Q: The target is a NADAR domain-containing protein.

Target sequence: MDEINYLPSPFKSENHIQKYSVDKIIEQISLGQRLDYIFFWKTDKHNLSTGCFSQWQESDFTVGEFNYSCAEQYMMAQKALLFNDKETFEKILSTINPKEMKALGRQVKNFNANAWDKAKYKIVLDGNFYKFTQNEGMMEILLSTGNKILVEASPFDKIWGIGIDEDNKNIQEPSYWKGENILGFALMEVREEIANIYKLKV

Starting minibinder: GEFKFKKATFKRALVLFSLAKYGGNSERNINRLRRLLRFFTPEEAKKVFAALKKRYPSPETDKAIAKLEKLAAEL

Structure prediction before any mutation:
Amino acid sequence: MDEINYLPSPFKSENHIQKYSVDKIIEQISLGQRLDYIFFWKTDKHNLSTGCFSQWQESDFTVGEFNYSCAEQYMMAQKALLFNDKETFEKILSTINPKEMKALGRQVKNFNANAWDKAKYKIVLDGNFYKFTQNEGMMEILLSTGNKILVEASPFDKIWGIGIDEDNKNIQEPSYWKGENILGFALMEVREEIANIYKLKV
Amino acid sequence: GEFKFKKATFKRALVLFSLAKYGGNSERNINRLRRLLRFFTPEEAKKVFAALKKRYPSPETDKAIAKLEKLAAEL
Repeated sequence: MDEINYLPSPFKSENHIQKYSVDKIIEQISLGQRLDYIFFWKTDKHNLSTGCFSQWQESDFTVGEFNYSCAEQYMMAQKALLFNDKETFEKILSTINPKEMKALGRQVKNFNANAWDKAKYKIVLDGNFYKFTQNEGMMEILLSTGNKILVEASPFDKIWGIGIDEDNKNIQEPSYWKGENILGFALMEVREEIANIYKLKV
Repeated sequence: GEFKFKKATFKRALVLFSLAKYGGNSERNINRLRRLLRFFTPEEAKKVFAALKKRYPSPETDKAIAKLEKLAAEL
């Protein structure tokens, strides 16, 4: 198993506390903070530059001896490893089709929903760190969002996104969001880690 | 005056570091590291490596920097 890529990311594996949440955003607003938002979902929306935030966006990166073609592939491969399903891990790495990667992730043997729910945020956080630190153009797009709140405005996804689309009249009010937005918040943590490197002087 | 890297230089430095630390030792990855190293003078590379070591102190970081220093010396 030490041949499979458990390289330490800059995010703590045992004690990593998700830095952002919808509740924390609402609390910031209640304290008088004014927040700006970037809504993203799919590459065919009116803002094509934020398409790179999608887990399905083609984005080559390497971790250990394995190459990944998108963040979805990394997430599903790590899911297979979490449950010791080497066969499914290899199948996931054998395809470049994100739809097939997701379907294979649903077939992971010995799946435990509670264990996955506890691990998935950190896995997505690490995967996006590798993705955005190995792809300069995407890194530039991510950094250009400044300190704005990144929000996956998917009408269907209530875990990774907010369960409403950007045409919803209440989209600027987090109390109306129907999802956890954990992809957006993971991207914000990756953005912050990268930005902190730029603050280093030599 | 204070020396500062251009923003593009730091982006390339992070890509270089991430590939060195998290990438493997395949010929493909090593050749990519060599190409990226050509964007830096030896002085720039030394300063970047020091900043990254300060930010990410670990044995894996030391190994990555040693790999990069060896490759840079071969150029």

A: All structures and binding changes here are computed predictions, unconfirmed by measurement.

Q: How is predicted binding affected by L19F and Y22F, in the binder's first helix?

A: Very negatively. Originally, L19 rests against target Q134, while Y22 lies against target S9, F129 and Y130 and hydrogen-bonds to the backbone of P8. The variant has no reliable pose, and this pair alone cannot separate the bulkier residue at 19 from the missing hydroxyl at 22.

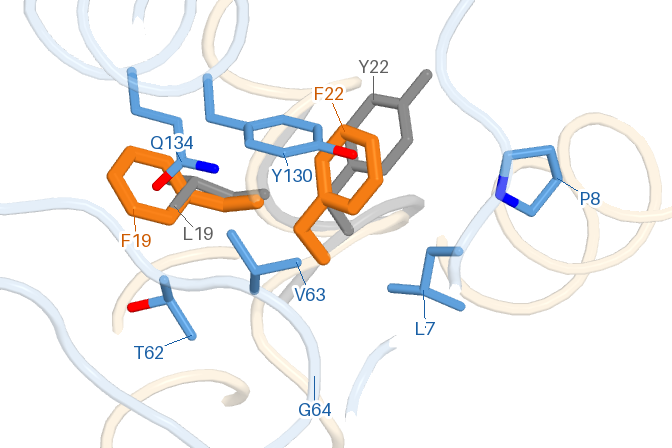
L19F and Y22F overlaid on the earlier pose near target P8, Y130 and Q134, with old side chains gray, new ones orange and target residues blue. Dashes in these pictures mark polar contacts in a single prediction; the description keeps to bonds found in a majority of the models.

Q: Is R28N, in helix 2, a gain-of-affinity substitution?

A: No, predicted affinity is about unchanged, so it is not kept. R28 only grazes target N67, and the shorter asparagine makes no lasting contact, so there was probably little to lose.

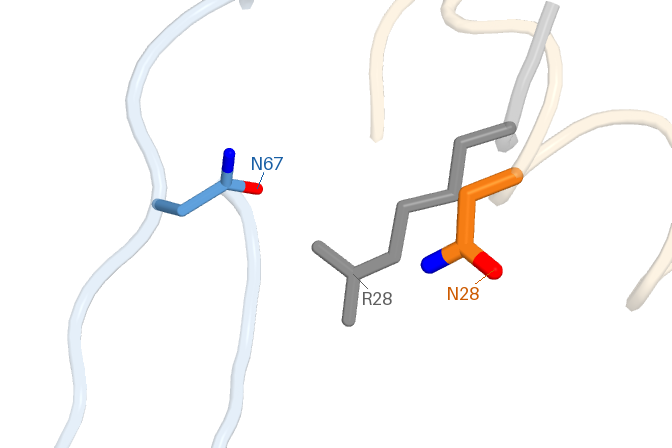
R28N beside target N67.

Q: Would Y22F alone be a gain or a loss for binding?

A: A large predicted loss, with no dependable placement on the target. Phenylalanine keeps the ring but lacks the hydroxyl, which suggests that the hydrogen bond to the backbone of target P8 helps anchor the binder.

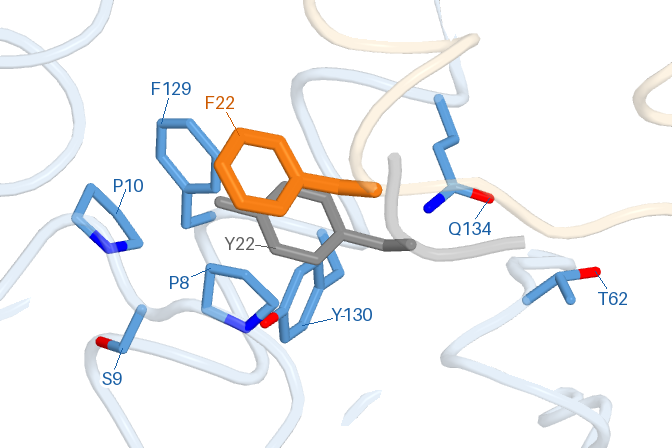
Y22F among target P8, S9, F129 and Y130.

Q: In the model, do Y22Q and helix 3's L52F tighten or loosen the complex?

A: They loosen the modelled complex greatly, leaving its arrangement uncertain. Glutamine can hydrogen-bond but has no ring to lay against target F129 and Y130. Enlarging L52, which only brushes target I197, may also contribute.

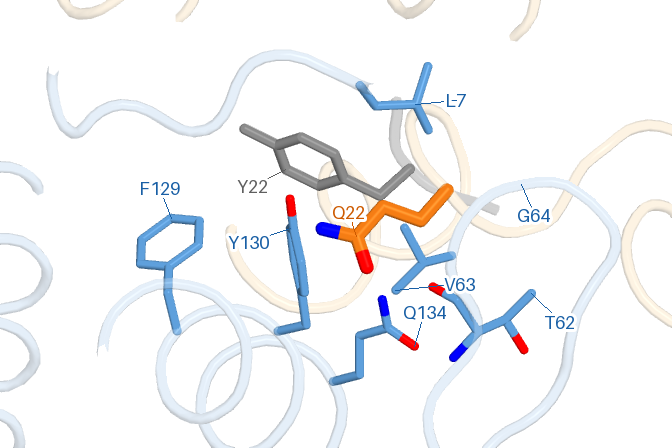
Y22Q overlaid on the earlier pose near target G64, F129 and Y130.

Q: How is predicted binding affected by G24Q with K47F?

A: Negatively. G24, in the loop after helix 1, shares a backbone hydrogen bond with target G64, and K47 in helix 3 leans on target V202. The variant has no clear pose. The loop may need glycine's flexibility, but the two effects are not separated.

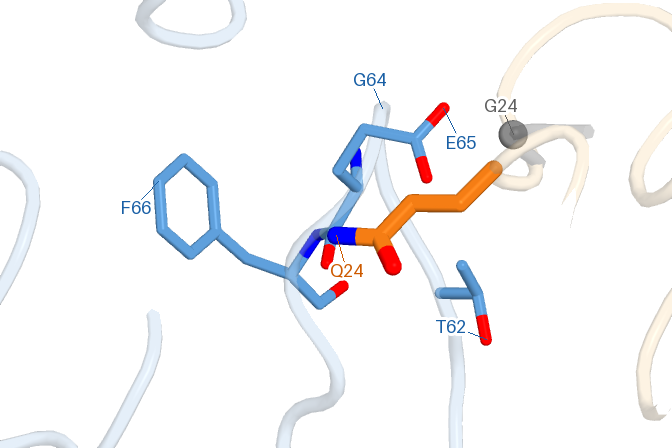
G24Q overlaid on the earlier pose near target G64, E65 and F66.

Q: Is F10I, in helix 1, a gain-of-affinity substitution?

A: No, it reduces predicted affinity. F10 sits against target Y198, whereas the variant cannot be placed reliably. Isoleucine is also hydrophobic, but its branch next to the backbone may suit this helical site poorly.

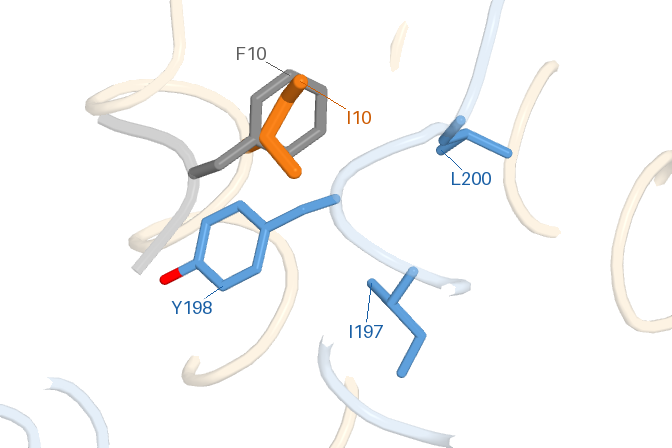
F10I beside target I197, Y198 and L200.

Q: Would A8K with K11R, both in helix 1, be a gain or a loss?

A: A predicted gain, and this variant becomes the running best. Position 8 only skims target E136 before and after. K11 forms a salt bridge with target E140, while R11 bridges both E136 and E140, though it gives up packing on Y198. Binder K7 also gains a backbone hydrogen bond to target Y198. Arginine's broad charged group plausibly suits this acidic patch, but the credit belongs to the pair.

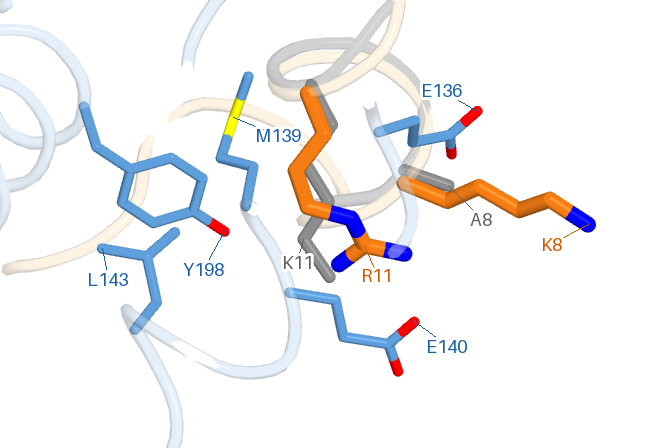
A8K and K11R near target E136, M139, E140 and Y198.

Q: Does R11A tighten or loosen that complex?

A: Neither; the modelled complex holds about as well, and R11 stays. Alanine loses both salt bridges but still touches target E136 and makes a backbone hydrogen bond to target Y198. Binder K8 now pairs with E136, which may compensate.

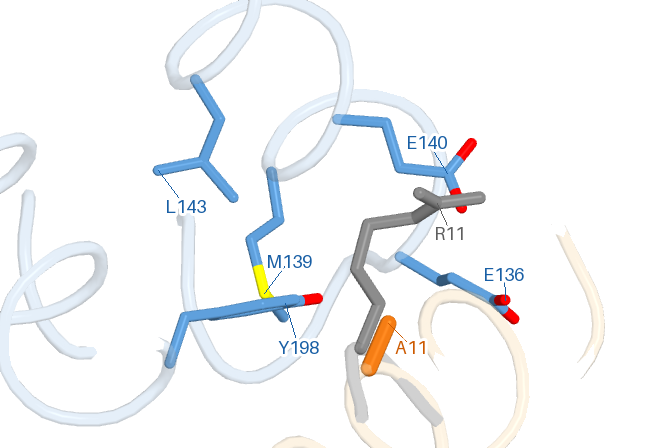
R11A near target E136, E140 and Y198.

Q: How is predicted binding affected by R12H with L52I?

A: It falls sharply. R12 in helix 1 forms a salt bridge with target E136, which the shorter, mostly neutral histidine hardly reaches. Position 52 loses its faint touch on target I197. Binder K7 loses its hydrogen bond to target Y198, although binder R55 gains packing on I197. The lost charge pair is a plausible cause, but is not isolated.

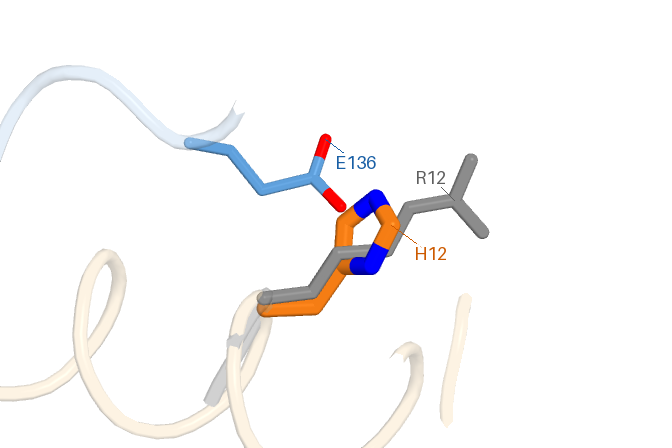
R12H beside target E136.

Q: Is K47L a gain-of-affinity substitution?

A: No, predicted affinity is essentially unchanged, and K47 stays. In the running best, either residue makes only glancing contact with target V202, so a more hydrophobic side chain probably has little to bury.

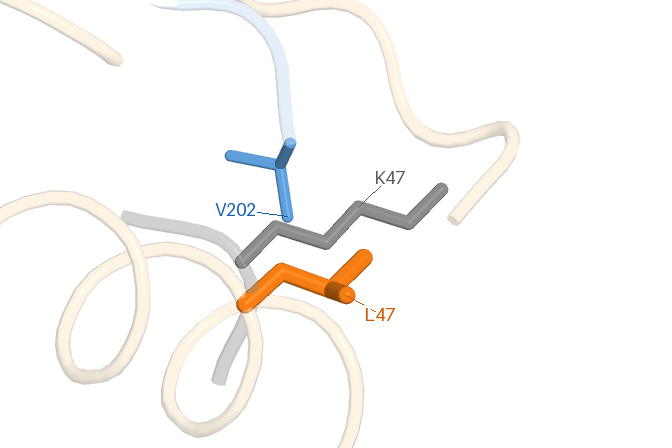
K47L beside target V202.

Q: Would Y22R with helix 3's A51I be a gain or a loss?

A: A large predicted loss, with no trustworthy pose. In this running best, Y22 lacks the hydrogen bond to target P8 but still packs against S9, F129 and Y130, where a flexible, charged arginine may fit badly. A51 lightly touches target L200 and V202, and isoleucine could crowd them.

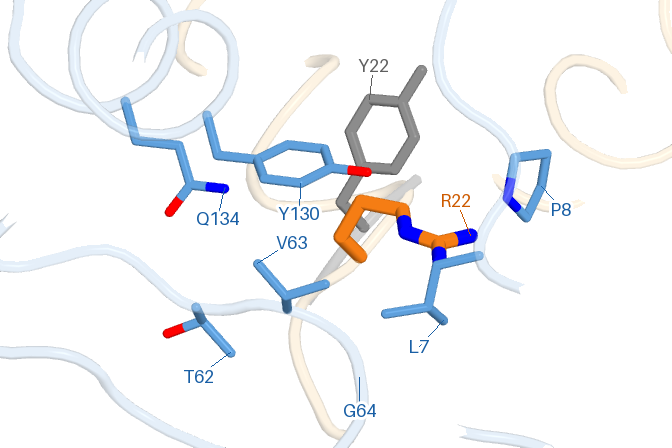
Y22R overlaid on the earlier pose near target P8, G64 and Y130.

Q: Does R55H, in helix 3, tighten or loosen the modelled complex?

A: Neither, so R55 stays. Histidine gives up the salt bridge to target E193, keeps contact with L200 and adds I197. Elsewhere, binder R28 loses a hydrogen bond to target N67. The new packing may offset these losses, or the polar contacts may matter little.

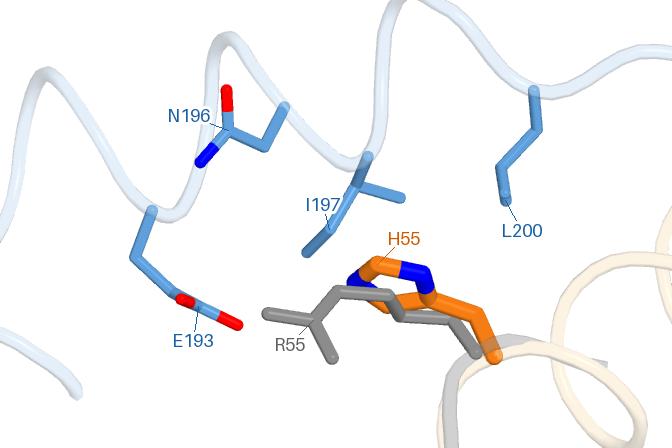
R55H near target E193, I197 and L200.

Q: How is predicted binding affected by F10S?

A: Very negatively. F10 covers target I197 and Y198 in the running best, and the variant finds no convincing pose. Small, polar serine presumably leaves that hydrophobic surface uncovered.

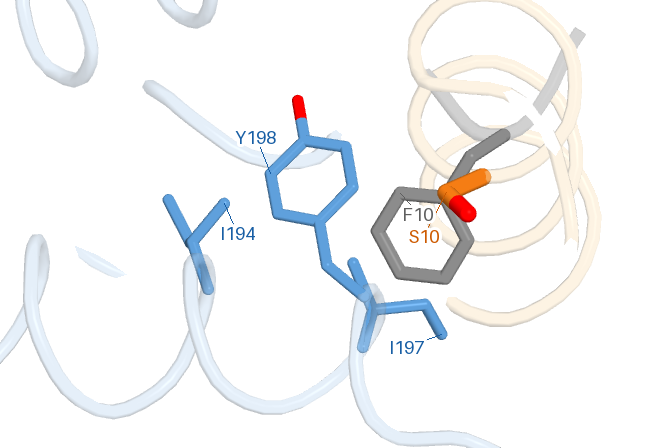
F10S near target I194, I197 and Y198.

Q: Is L19P a gain-of-affinity substitution?

A: No, it greatly reduces predicted affinity, and the binder's placement becomes uncertain. Proline replaces the side chain resting on target Q134 and cannot donate a backbone hydrogen bond, so it probably distorts helix 1 close to Y22.

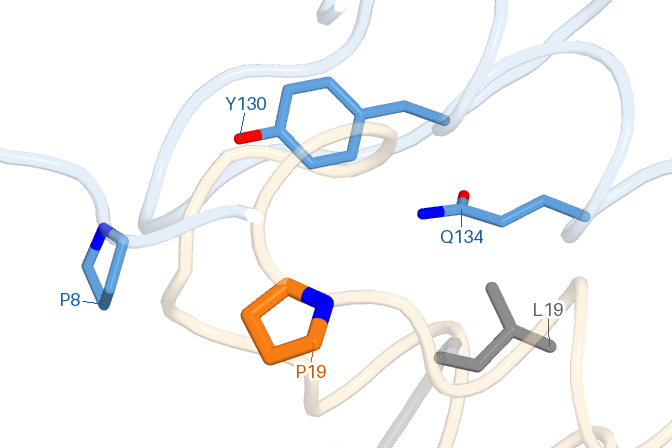
L19P overlaid on the earlier pose near target P8, Y130 and Q134.

Q: Would F10L be a gain or a loss?

A: A predicted gain, and it joins A8K and K11R in the running best. Leucine keeps target I197 and Y198 and also reaches L200. Binder V15 now packs against target M139, and binder A51 against L200. R11 gains a hydrogen bond to target Y198 but lets go of E136, while binder K7 loses its bond to Y198. Leucine may seat the helix better because it is hydrophobic, unlike serine, smaller than phenylalanine, and branched farther out than isoleucine.

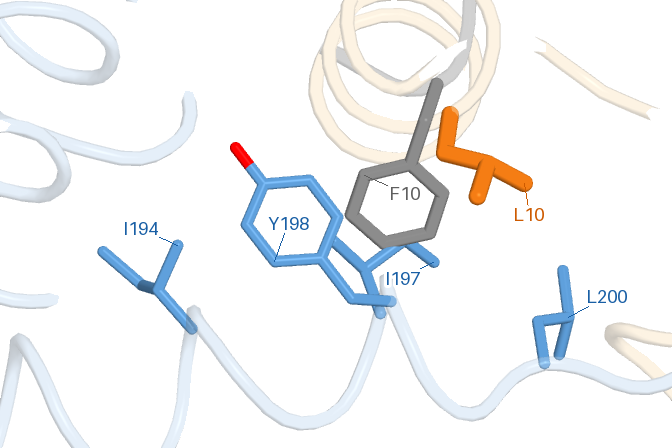
F10L among target I194, I197, Y198 and L200.

Q: In the model, do S18Y and Y22F tighten or loosen the complex?

A: They loosen the modelled complex greatly, and no reliable pose emerges. S18 in helix 1 hydrogen-bonds to target T133, where tyrosine may be too bulky. However, Y22F was very damaging alone and again removes the hydroxyl bonded to target P8, so the cost of S18Y is unknown.

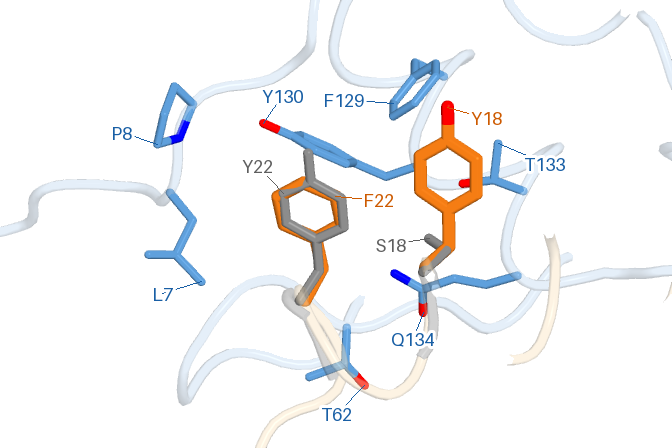
S18Y and Y22F overlaid on the earlier pose near target P8, Y130 and T133.

Q: How is predicted binding affected by R11F with R32K?

A: It drops steeply, leaving the pose unresolved. Phenylalanine cannot reproduce R11's salt bridge to target E140 or its hydrogen bond to Y198. R32 in helix 2 bonds to the backbone of target Q134, which lysine may reach less well. Since alanine was tolerated at 11 earlier, ring bulk or the change at 32 may matter more than the lost charge.

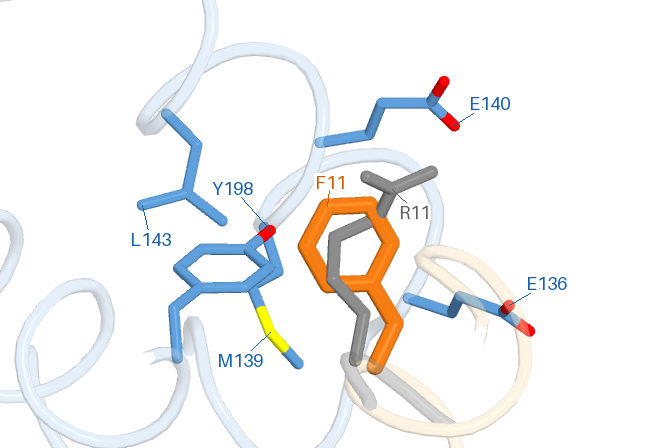
R11F near target M139, E140, L143 and Y198.

Q: Does R32P with L52V give a gain of affinity?

A: No, predicted affinity is far lower, with no settled pose. Proline cannot make R32's bond to target Q134 and may disrupt helix 2. Valine shortens L52, which now packs against target L200. Either could be responsible.

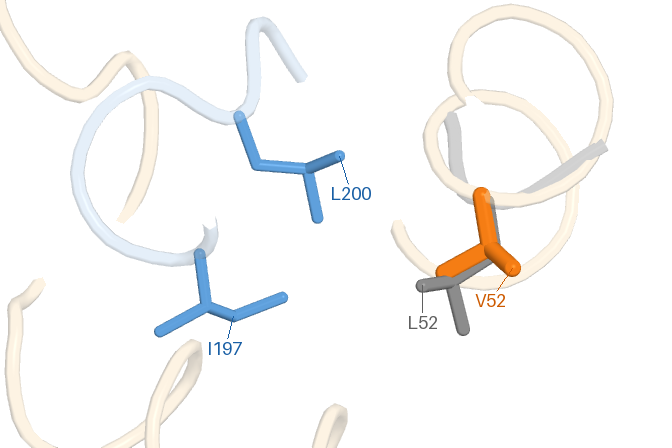
L52V overlaid on the earlier pose near target I197 and L200.

Q: Which design is best overall?

A: The one carrying A8K, F10L and K11R, which is predicted to bind far better than the start and has a confidently modelled interface.

Its sequence: GEFKFKKKTLRRALVLFSLAKYGGNSERNINRLRRLLRFFTPEEAKKVFAALKKRYPSPETDKAIAKLEKLAAEL

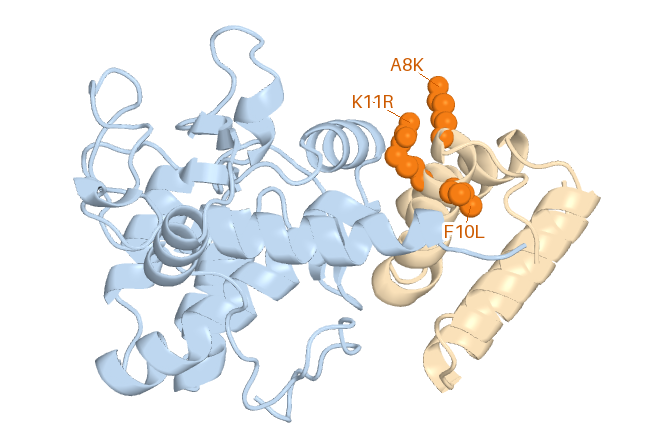
The final complex, with the target pale blue, the binder pale orange and the side chains from A8K, F10L and K11R as orange spheres.

Q: What does this target want from a binder?

A: The predictions favor an interface carried by binder helix 1. At position 10 they prefer leucine against target I197, Y198 and L200, with binder L14 and V15 covering target M139 nearby. At 22 they favor tyrosine, apparently for both its ring against target F129 and Y130 and its hydroxyl toward P8.

Positive side chains among binder positions 8, 11 and 12 seem to suit target E136 and E140, though R11 itself can give way to alanine. S18, G24, R32 and L52 are sensible to retain, but that evidence comes only from paired substitutions. Binder positions 28, 47 and 55 tolerate the single substitutions tried, without benefit.

The predictions argue against replacing Y22, putting serine or isoleucine at 10, or introducing proline into the contacting helices.